Mutating a minibinder against a Bacillota phage protein

The target is a phage protein from Bacillota, or possibly one domain of it. Its site combines a helical patch running from Arg53 to Asn61, the loop around Val66, and two strands spanning Arg90 to Lys105.

Target sequence: MIKINSIELPALTDYIVSIMDISKAERNANGTVIIERIATKRKIELAFGLLTREQLSQVLNLVAPVFFTVEYVDPQDNAIKTGTFYCGDRSAGGLRYKNGRMSWKGIKFNLIER

Starting binder, 82 residues: GEEKWRELLRIVLEFMVALERLVERLMRPSDEFIGFFWSMSRERGTARIYDPSESSNPEANRAVRRLVEEYRRRIEEVERRQ

Folding the sequences together gives this model.
Amino acid sequence: MIKINSIELPALTDYIVSIMDISKAERNANGTVIIERIATKRKIELAFGLLTREQLSQVLNLVAPVFFTVEYVDPQDNAIKTGTFYCGDRSAGGLRYKNGRMSWKGIKFNLIER
Amino acid sequence: GEEKWRELLRIVLEFMVALERLVERLMRPSDEFIGFFWSMSRERGTARIYDPSESSNPEANRAVRRLVEEYRRRIEEVERRQ
């Protein structure tokens, strides 16, 4: 289960939550590596099955702002979490027309925590 | 930045609507079409509309190609802005 700005998304075919540590590393004048963990962030990979244009437009409009609120299940503790995310790497989609019916396929999004 | 990204997204949304309308107008229920993919990258600030496979409907194929060319030009104009 996942919601963007409190709106439930269409049924997903894939849902992956990844944890990313953001660190800074550099060497000081003595050659010692200094590593500082700056943050721990979530990445959510979503894939959808066949969508109508209305469903696809809804999803695309939900991720149109730079940042938005996502409610999701965190696999580390199996709890519902809320965070601020942006739509990051790639969105893709294709049209399928068959038997007089249209649907959109191949819809995928990556959401990156702020 | 954000204005460029939102404009690219608007263009892709308009393209999808225009493509549906074109297919509805030109294709018969017996026709089949599985085509085009678009992609966008917020980090790179880019969008791409791919050429689809050709359907069995030559008039539709020509119209889709022209639509793709039109929307590619609009994307290129936005991407050239600062």
């Amino acid at each position: 289960m996942i919601k963007i700005n409190s709106i439930e998304l269409p049924a997903l075919t894939d849902y992956i939550v990844s944890i990313m540590d953001i660190s800074k590393a550099e060497r000081n004048a003595n050659g010692t590596v200094i590593i500082e963990r700056i943050a721990t962030k979530r990445k959510i990979e979503l894939a959808f099955g066949l969508l109508t244009r209305e469903q696809l437009s809804q999803v695309l409009n939900l991720v149109a702002p730079v940042f938005f609120t996502v409610e999701y299940v965190d696999p580390q503790d199996n709890a519902i979490k809320t965070g601020t995310f942006y739509c990051g790497d790639r969105s893709a989609g294709g049209l399928r027309y068959k038997n007089g019916r249209m649907s959109w396929k191949g819809i995928k999004f990556n959401l990156i925590e702020r | 930045g954000e204005e460029k990204w939102r404009e690219l997204l608007r263009i892709v949304l308009e393209f999808m609507v225009a493509l549906e309308r074109l297919v509805e107008r030109l294709m018969r229920p017996s026709d089949e079409f599985i085509g085009f993919f678009w992609s966008m990258s917020r980090e790179r600030g880019t969008a791409r509309i791919y050429d689809p496979s050709e359907s069995s409907n030559p008039e539709a194929n020509r119209a889709v190609r022209r639509l793709v060319e039109e929307y590619r030009r609009r994307i290129e104009e936005v991407e050239r802005r600062q």

The binder lays its first helix across the site and pairs its strands with the target's backbone. All structures and binding effects here come from computer modelling, and none is measured.

The first design, E20G, is predicted to weaken binding sharply. In the binder's first helix, Glu20 forms a salt bridge with target Arg53, hydrogen bonds to Trp104 and packs against Met102. Glycine keeps neither polar link. Binder Glu24 picks up a salt bridge to Arg53, but that is evidently no substitute. The starting binder remains the running best.

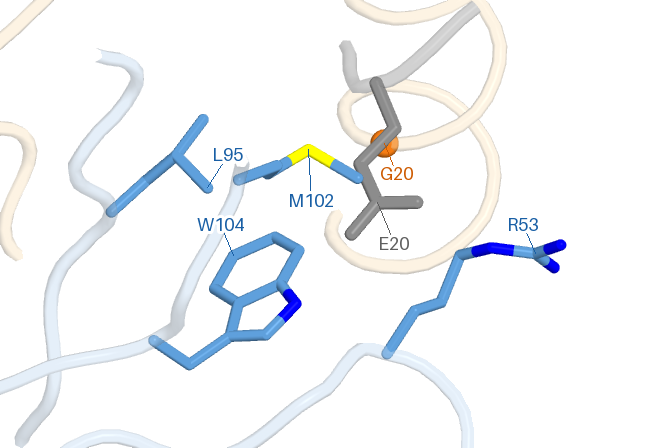
E20G beside target Arg53, Met102 and Trp104, with the old side chain gray, the new one orange and target residues blue. These views use one predicted model apiece and draw its polar contacts as dashes; a bond that most other predictions lack is treated as absent in the text.

V23I/F37Y leaves predicted affinity about where it was. Isoleucine meets target Tyr97 and Met102 just as valine does in the helix, while the aromatic loop residue at 37 shifts from target Gly94 to Ala92 and Gly93. Both swaps preserve much of the original chemistry, and neither is kept.

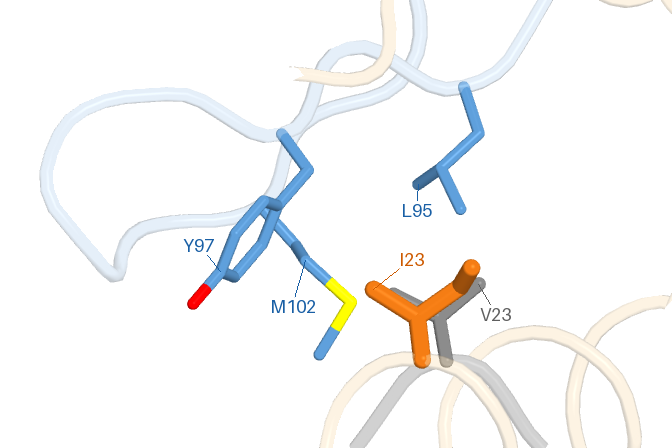
V23I with target Leu95, Tyr97 and Met102.

L9E/E32A comes out behind in the prediction. Helix position 9 trades a nonpolar contact with target Ala64 for a salt bridge to Arg90, and shortening loop residue 32 removes its contact with target Lys98. Binder Gly35 also loses its backbone hydrogen bond to target Leu95. The new charge pair apparently does not cover these losses.

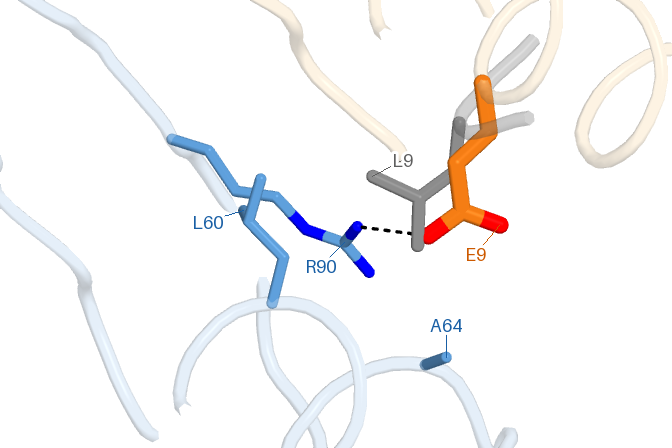
L9E with target Leu60, Ala64 and Arg90.

With E20Q/V23A/S41L, the model expects much lower affinity. Glutamine still lies against target Arg53 and Met102, but the salt bridge and the hydrogen bond to Trp104 are gone. Binder Ala23 keeps valine's partners, and strand residue Leu41 reaches target Arg90. Losing the charge at 20 is a plausible cause, though the three mutations cannot be separated.

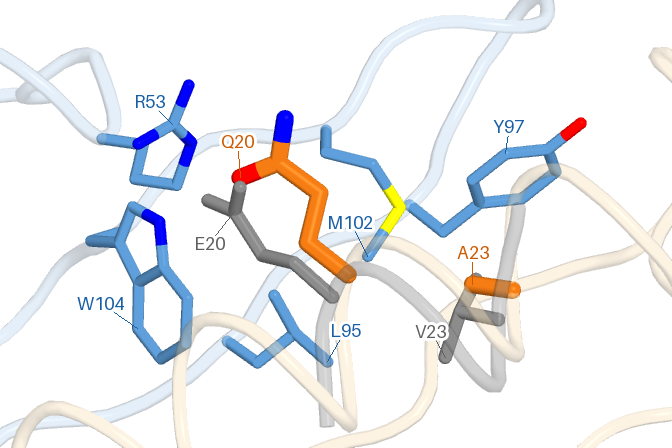
E20Q and V23A with target Arg53, Tyr97, Met102 and Trp104.

E20L/R28Y is far less likely to bind, by the model. Leucine cannot supply glutamate's polar links, and the second mutation changes a loop residue whose backbone bonds to target Tyr97. The model finds no dependable placement for this binder, so there are no new contacts to interpret.

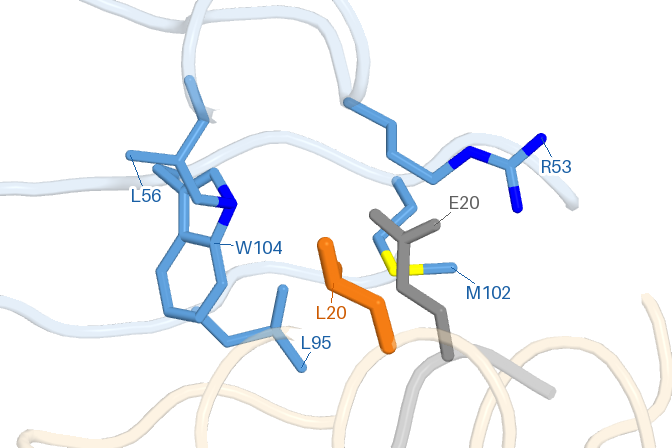
E20L with target Arg53, Met102 and Trp104.

E2G/D31N/W38Y is expected to reduce affinity. The start of the binder's helix loses its contact with target Val66, while loop position 31 stays peripheral. In the second strand, Tyr38 keeps the backbone bond to target Gly93 and meets Trp104, but gives up Leu60 and Ser91. A hydroxyl may fit poorly near this largely nonpolar patch, although the other mutations could contribute.

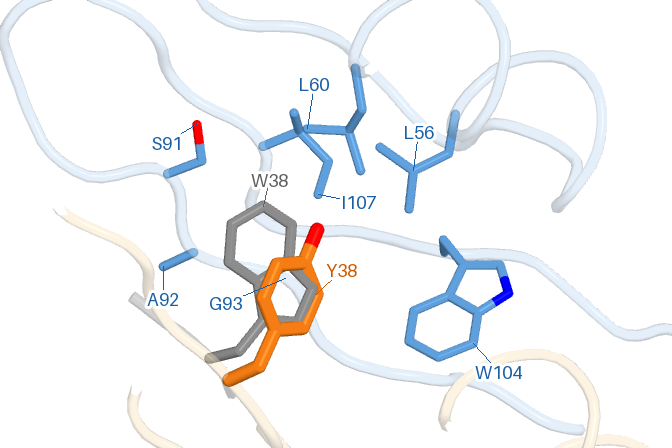
W38Y with target Leu60, Ser91, Gly93 and Trp104.

F36G comes out ahead in the prediction. Neither side chain at this loop position makes much contact, but new contacts appear elsewhere: binder Glu20 with target Leu95, Ile34 with Lys105, and Phe37 with Ala92. Removing the ring, or adding glycine's backbone freedom, may let the neighboring residues settle against the target. This design becomes the running best.

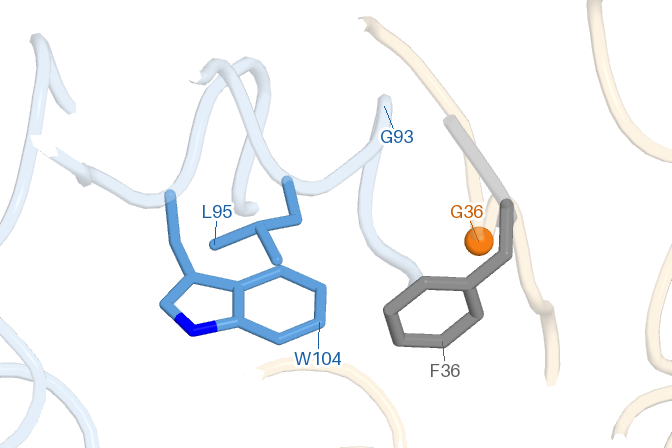
F36G with target Gly93, Leu95 and Trp104.

S39T makes no real difference to predicted binding. Threonine's extra methyl group brings this strand position against target Ser91, which serine only grazes. The added contact seems too modest to matter here, and Ser39 stays.

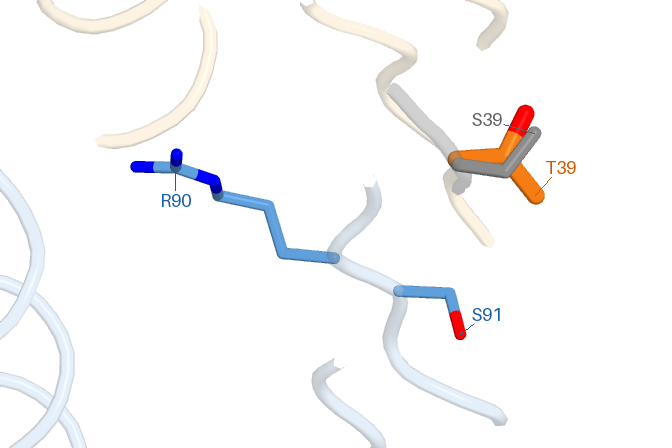
S39T with target Arg90 and Ser91.

M16F/P29Y/R42Q falls far behind in the prediction. In the running best, helix residue Met16 rests against target Leu56 and Trp104, Pro29 skirts the target, and loop residue Arg42 contacts Val66 and Gly88. Glutamine would remove a like-charge approach to target Arg90, but the mutant has no reliable modelled arrangement, leaving the cause unresolved.

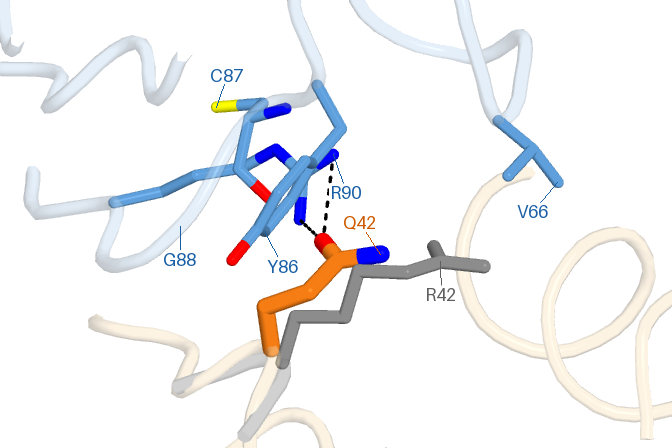
R42Q with target Val66, Gly88 and Arg90.

For F33W, expected affinity is essentially unchanged. The larger ring adds contact with target Leu95, and the backbone hydrogen bond to Tyr97 survives. This strand position may contribute mainly through its backbone, so Phe33 is retained at no apparent cost.

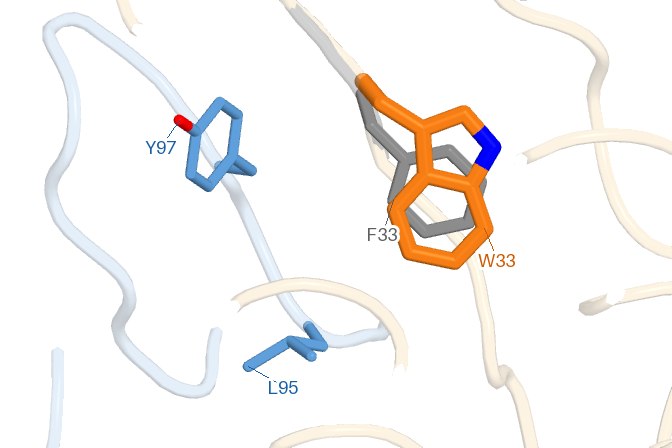
F33W with target Leu95 and Tyr97.

M16Y/L19M is predicted to weaken binding greatly. Tyrosine still meets target Leu56 and Trp104, but Met19, a helical turn along, has little of leucine's contact with Leu95. Binder Glu20 loses its hydrogen bond to Trp104, and Ile34 leaves target Lys105. A rigid ring in place of flexible methionine may disturb the helix's seating, though it is not tested alone.

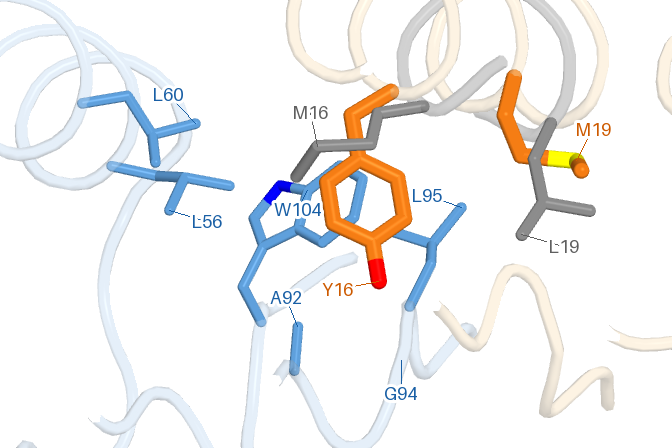
M16Y and L19M with target Leu56, Leu95 and Trp104.

The model rates V17I/E20S/G36A much less likely to bind. Serine hydrogen bonds to target Arg53 but offers no salt bridge and loses Trp104 and Leu95. Helix residue Ile17 withdraws from Arg53, and Ala36 makes little contact. A short, neutral side chain at 20 appears unable to replace glutamate, although the other two mutations may share the cost.

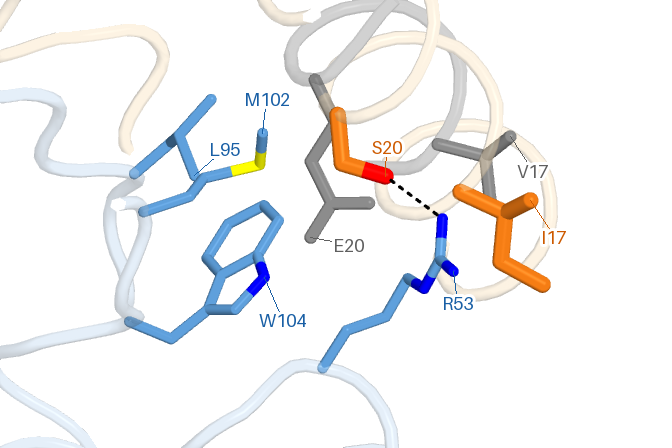
E20S and V17I with target Arg53, Met102 and Trp104.

E2L/L9F/E20N is expected to reduce affinity substantially. Positions 2 and 9, already marginal in the running best, make no lasting contact as larger or more hydrophobic residues. Asparagine touches target Arg53 and Met102 without either of glutamate's polar links, again suggesting that proximity alone is insufficient.

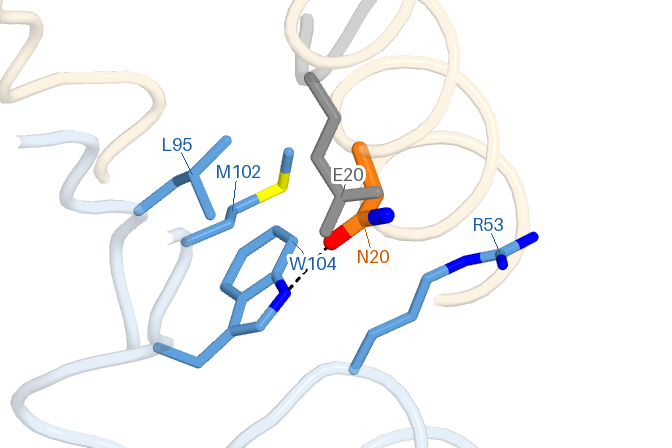
E20N with target Arg53, Met102 and Trp104.

L19A comes out level in the prediction. Alanine gives up most of the helix's contact with target Leu95 at this position, and binder Phe37 shifts from target Ala92 to Gly94. Leucine's bulk thus looks dispensable, which points toward Tyr16 as the likelier problem in M16Y/L19M. The running best keeps Leu19.

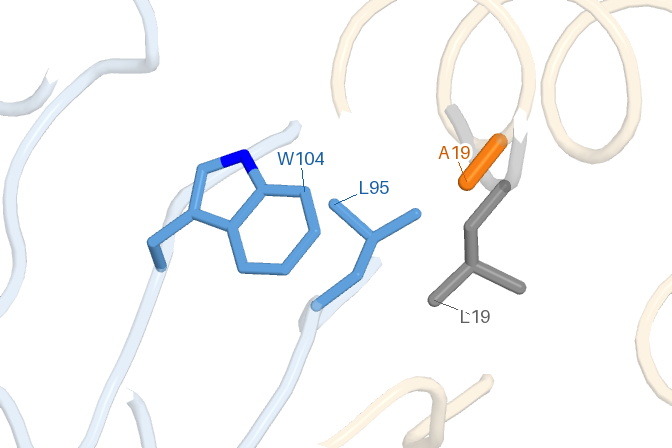
L19A with target Leu95 and Trp104.

Predicted binding drops steeply with E20L/E32L/F33M. Leu32 preserves the contact with target Lys98, and Met33 the backbone bond to Tyr97. Leu20 packs against target Arg53 and Met102 but cannot pair with the charge or bond to Trp104. That loss is the likeliest explanation, though binder residues 34 and 37 also shed contacts.

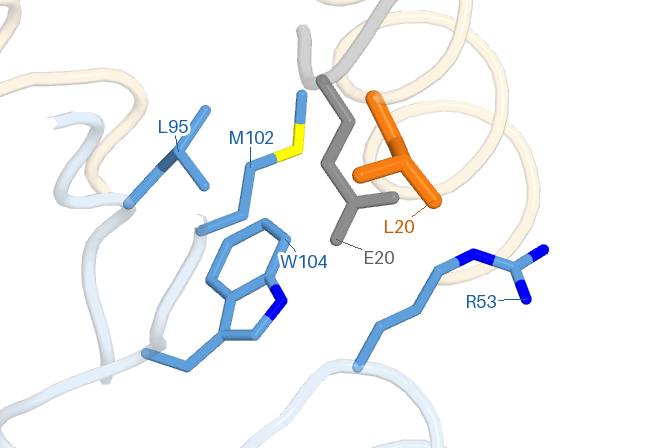
E20L with target Arg53, Met102 and Trp104.

F37K/I49L/E77A is predicted to strengthen binding. Lysine in the loop keeps the contact with target Gly93 and drops Ala92. Position 49, in the binder's third strand, and position 77, in its second helix, have no persistent target contact before or after. The contacts do not explain the gain, and all three mutations pass into the running best together.

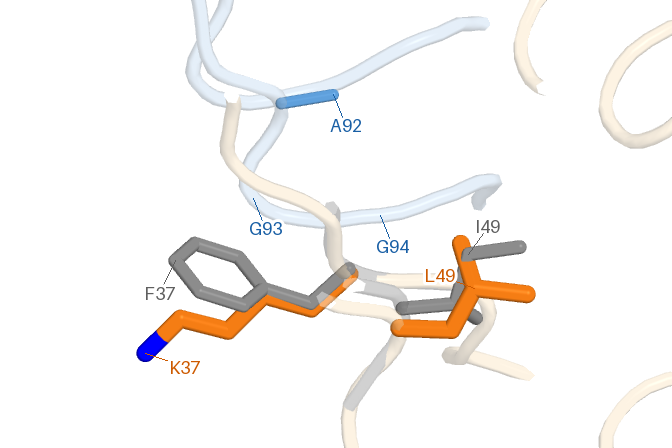
F37K and I49L, shown with target Ala92, Gly93 and Gly94.

W38F/S39T is expected to enhance affinity. Tryptophan in the running best lies along target Arg90, Ser91 and Ala92. The smaller phenylalanine instead reaches Leu56, Leu60 and Trp104, while keeping contact and a backbone bond with Ala92, and Thr39 meets Ser91. Binder Trp5 gains a hydrogen bond to the backbone of target Ala64 and Arg44 a salt bridge to Asp89, while Leu13 leaves target Leu60. Since S39T was neutral on an earlier background, the nonpolar ring's fit probably drives the gain, though the pair may cooperate. Both mutations are kept.

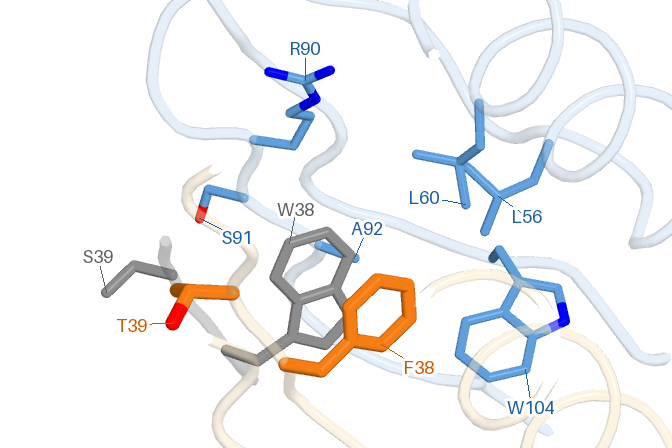
W38F and S39T with target Leu56, Leu60, Ser91 and Trp104.

The best design overall carries F36G/F37K/W38F/S39T/I49L/E77A. It comes out far ahead of the start in the prediction, with a confidently modelled interface.

Final binder: GEEKWRELLRIVLEFMVALERLVERLMRPSDEFIGGKFTMSRERGTARLYDPSESSNPEANRAVRRLVEEYRRRIEAVERRQ

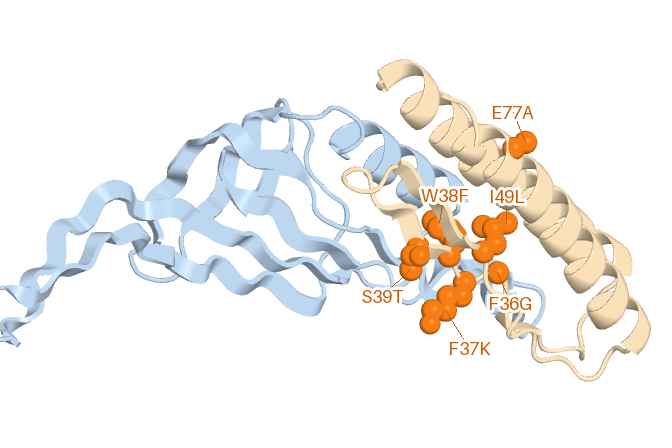
The final complex, with the target pale blue, the binder pale orange and side chains that differ from the start as orange spheres.

The predictions favor, most clearly, glutamate at binder position 20, bridging target Arg53 and hydrogen bonding to Trp104. Every design replacing it fares much worse, although only glycine is tested alone. They also favor nonpolar side chains against the target's Leu56, Leu60 and Trp104 patch: flexible methionine at 16 and phenylalanine at 38, the latter alongside Thr39. Designs with an aromatic residue at 16 or tyrosine at 38 fall behind, always in combination with other mutations.

Along the target's strand, the favored binder pairs its backbone at 33, 35, 38 and 40 with target Tyr97, Leu95, Ala92 and Arg90, and has glycine rather than bulky phenylalanine at 36. Binder Ser41 and Arg44 provide polar partners for target Asp89. Positions 19, 23, 33 and 37 appear more tolerant. By the model, the main thing to avoid is giving up the charge at 20, and an extra contact elsewhere should not be assumed to improve affinity.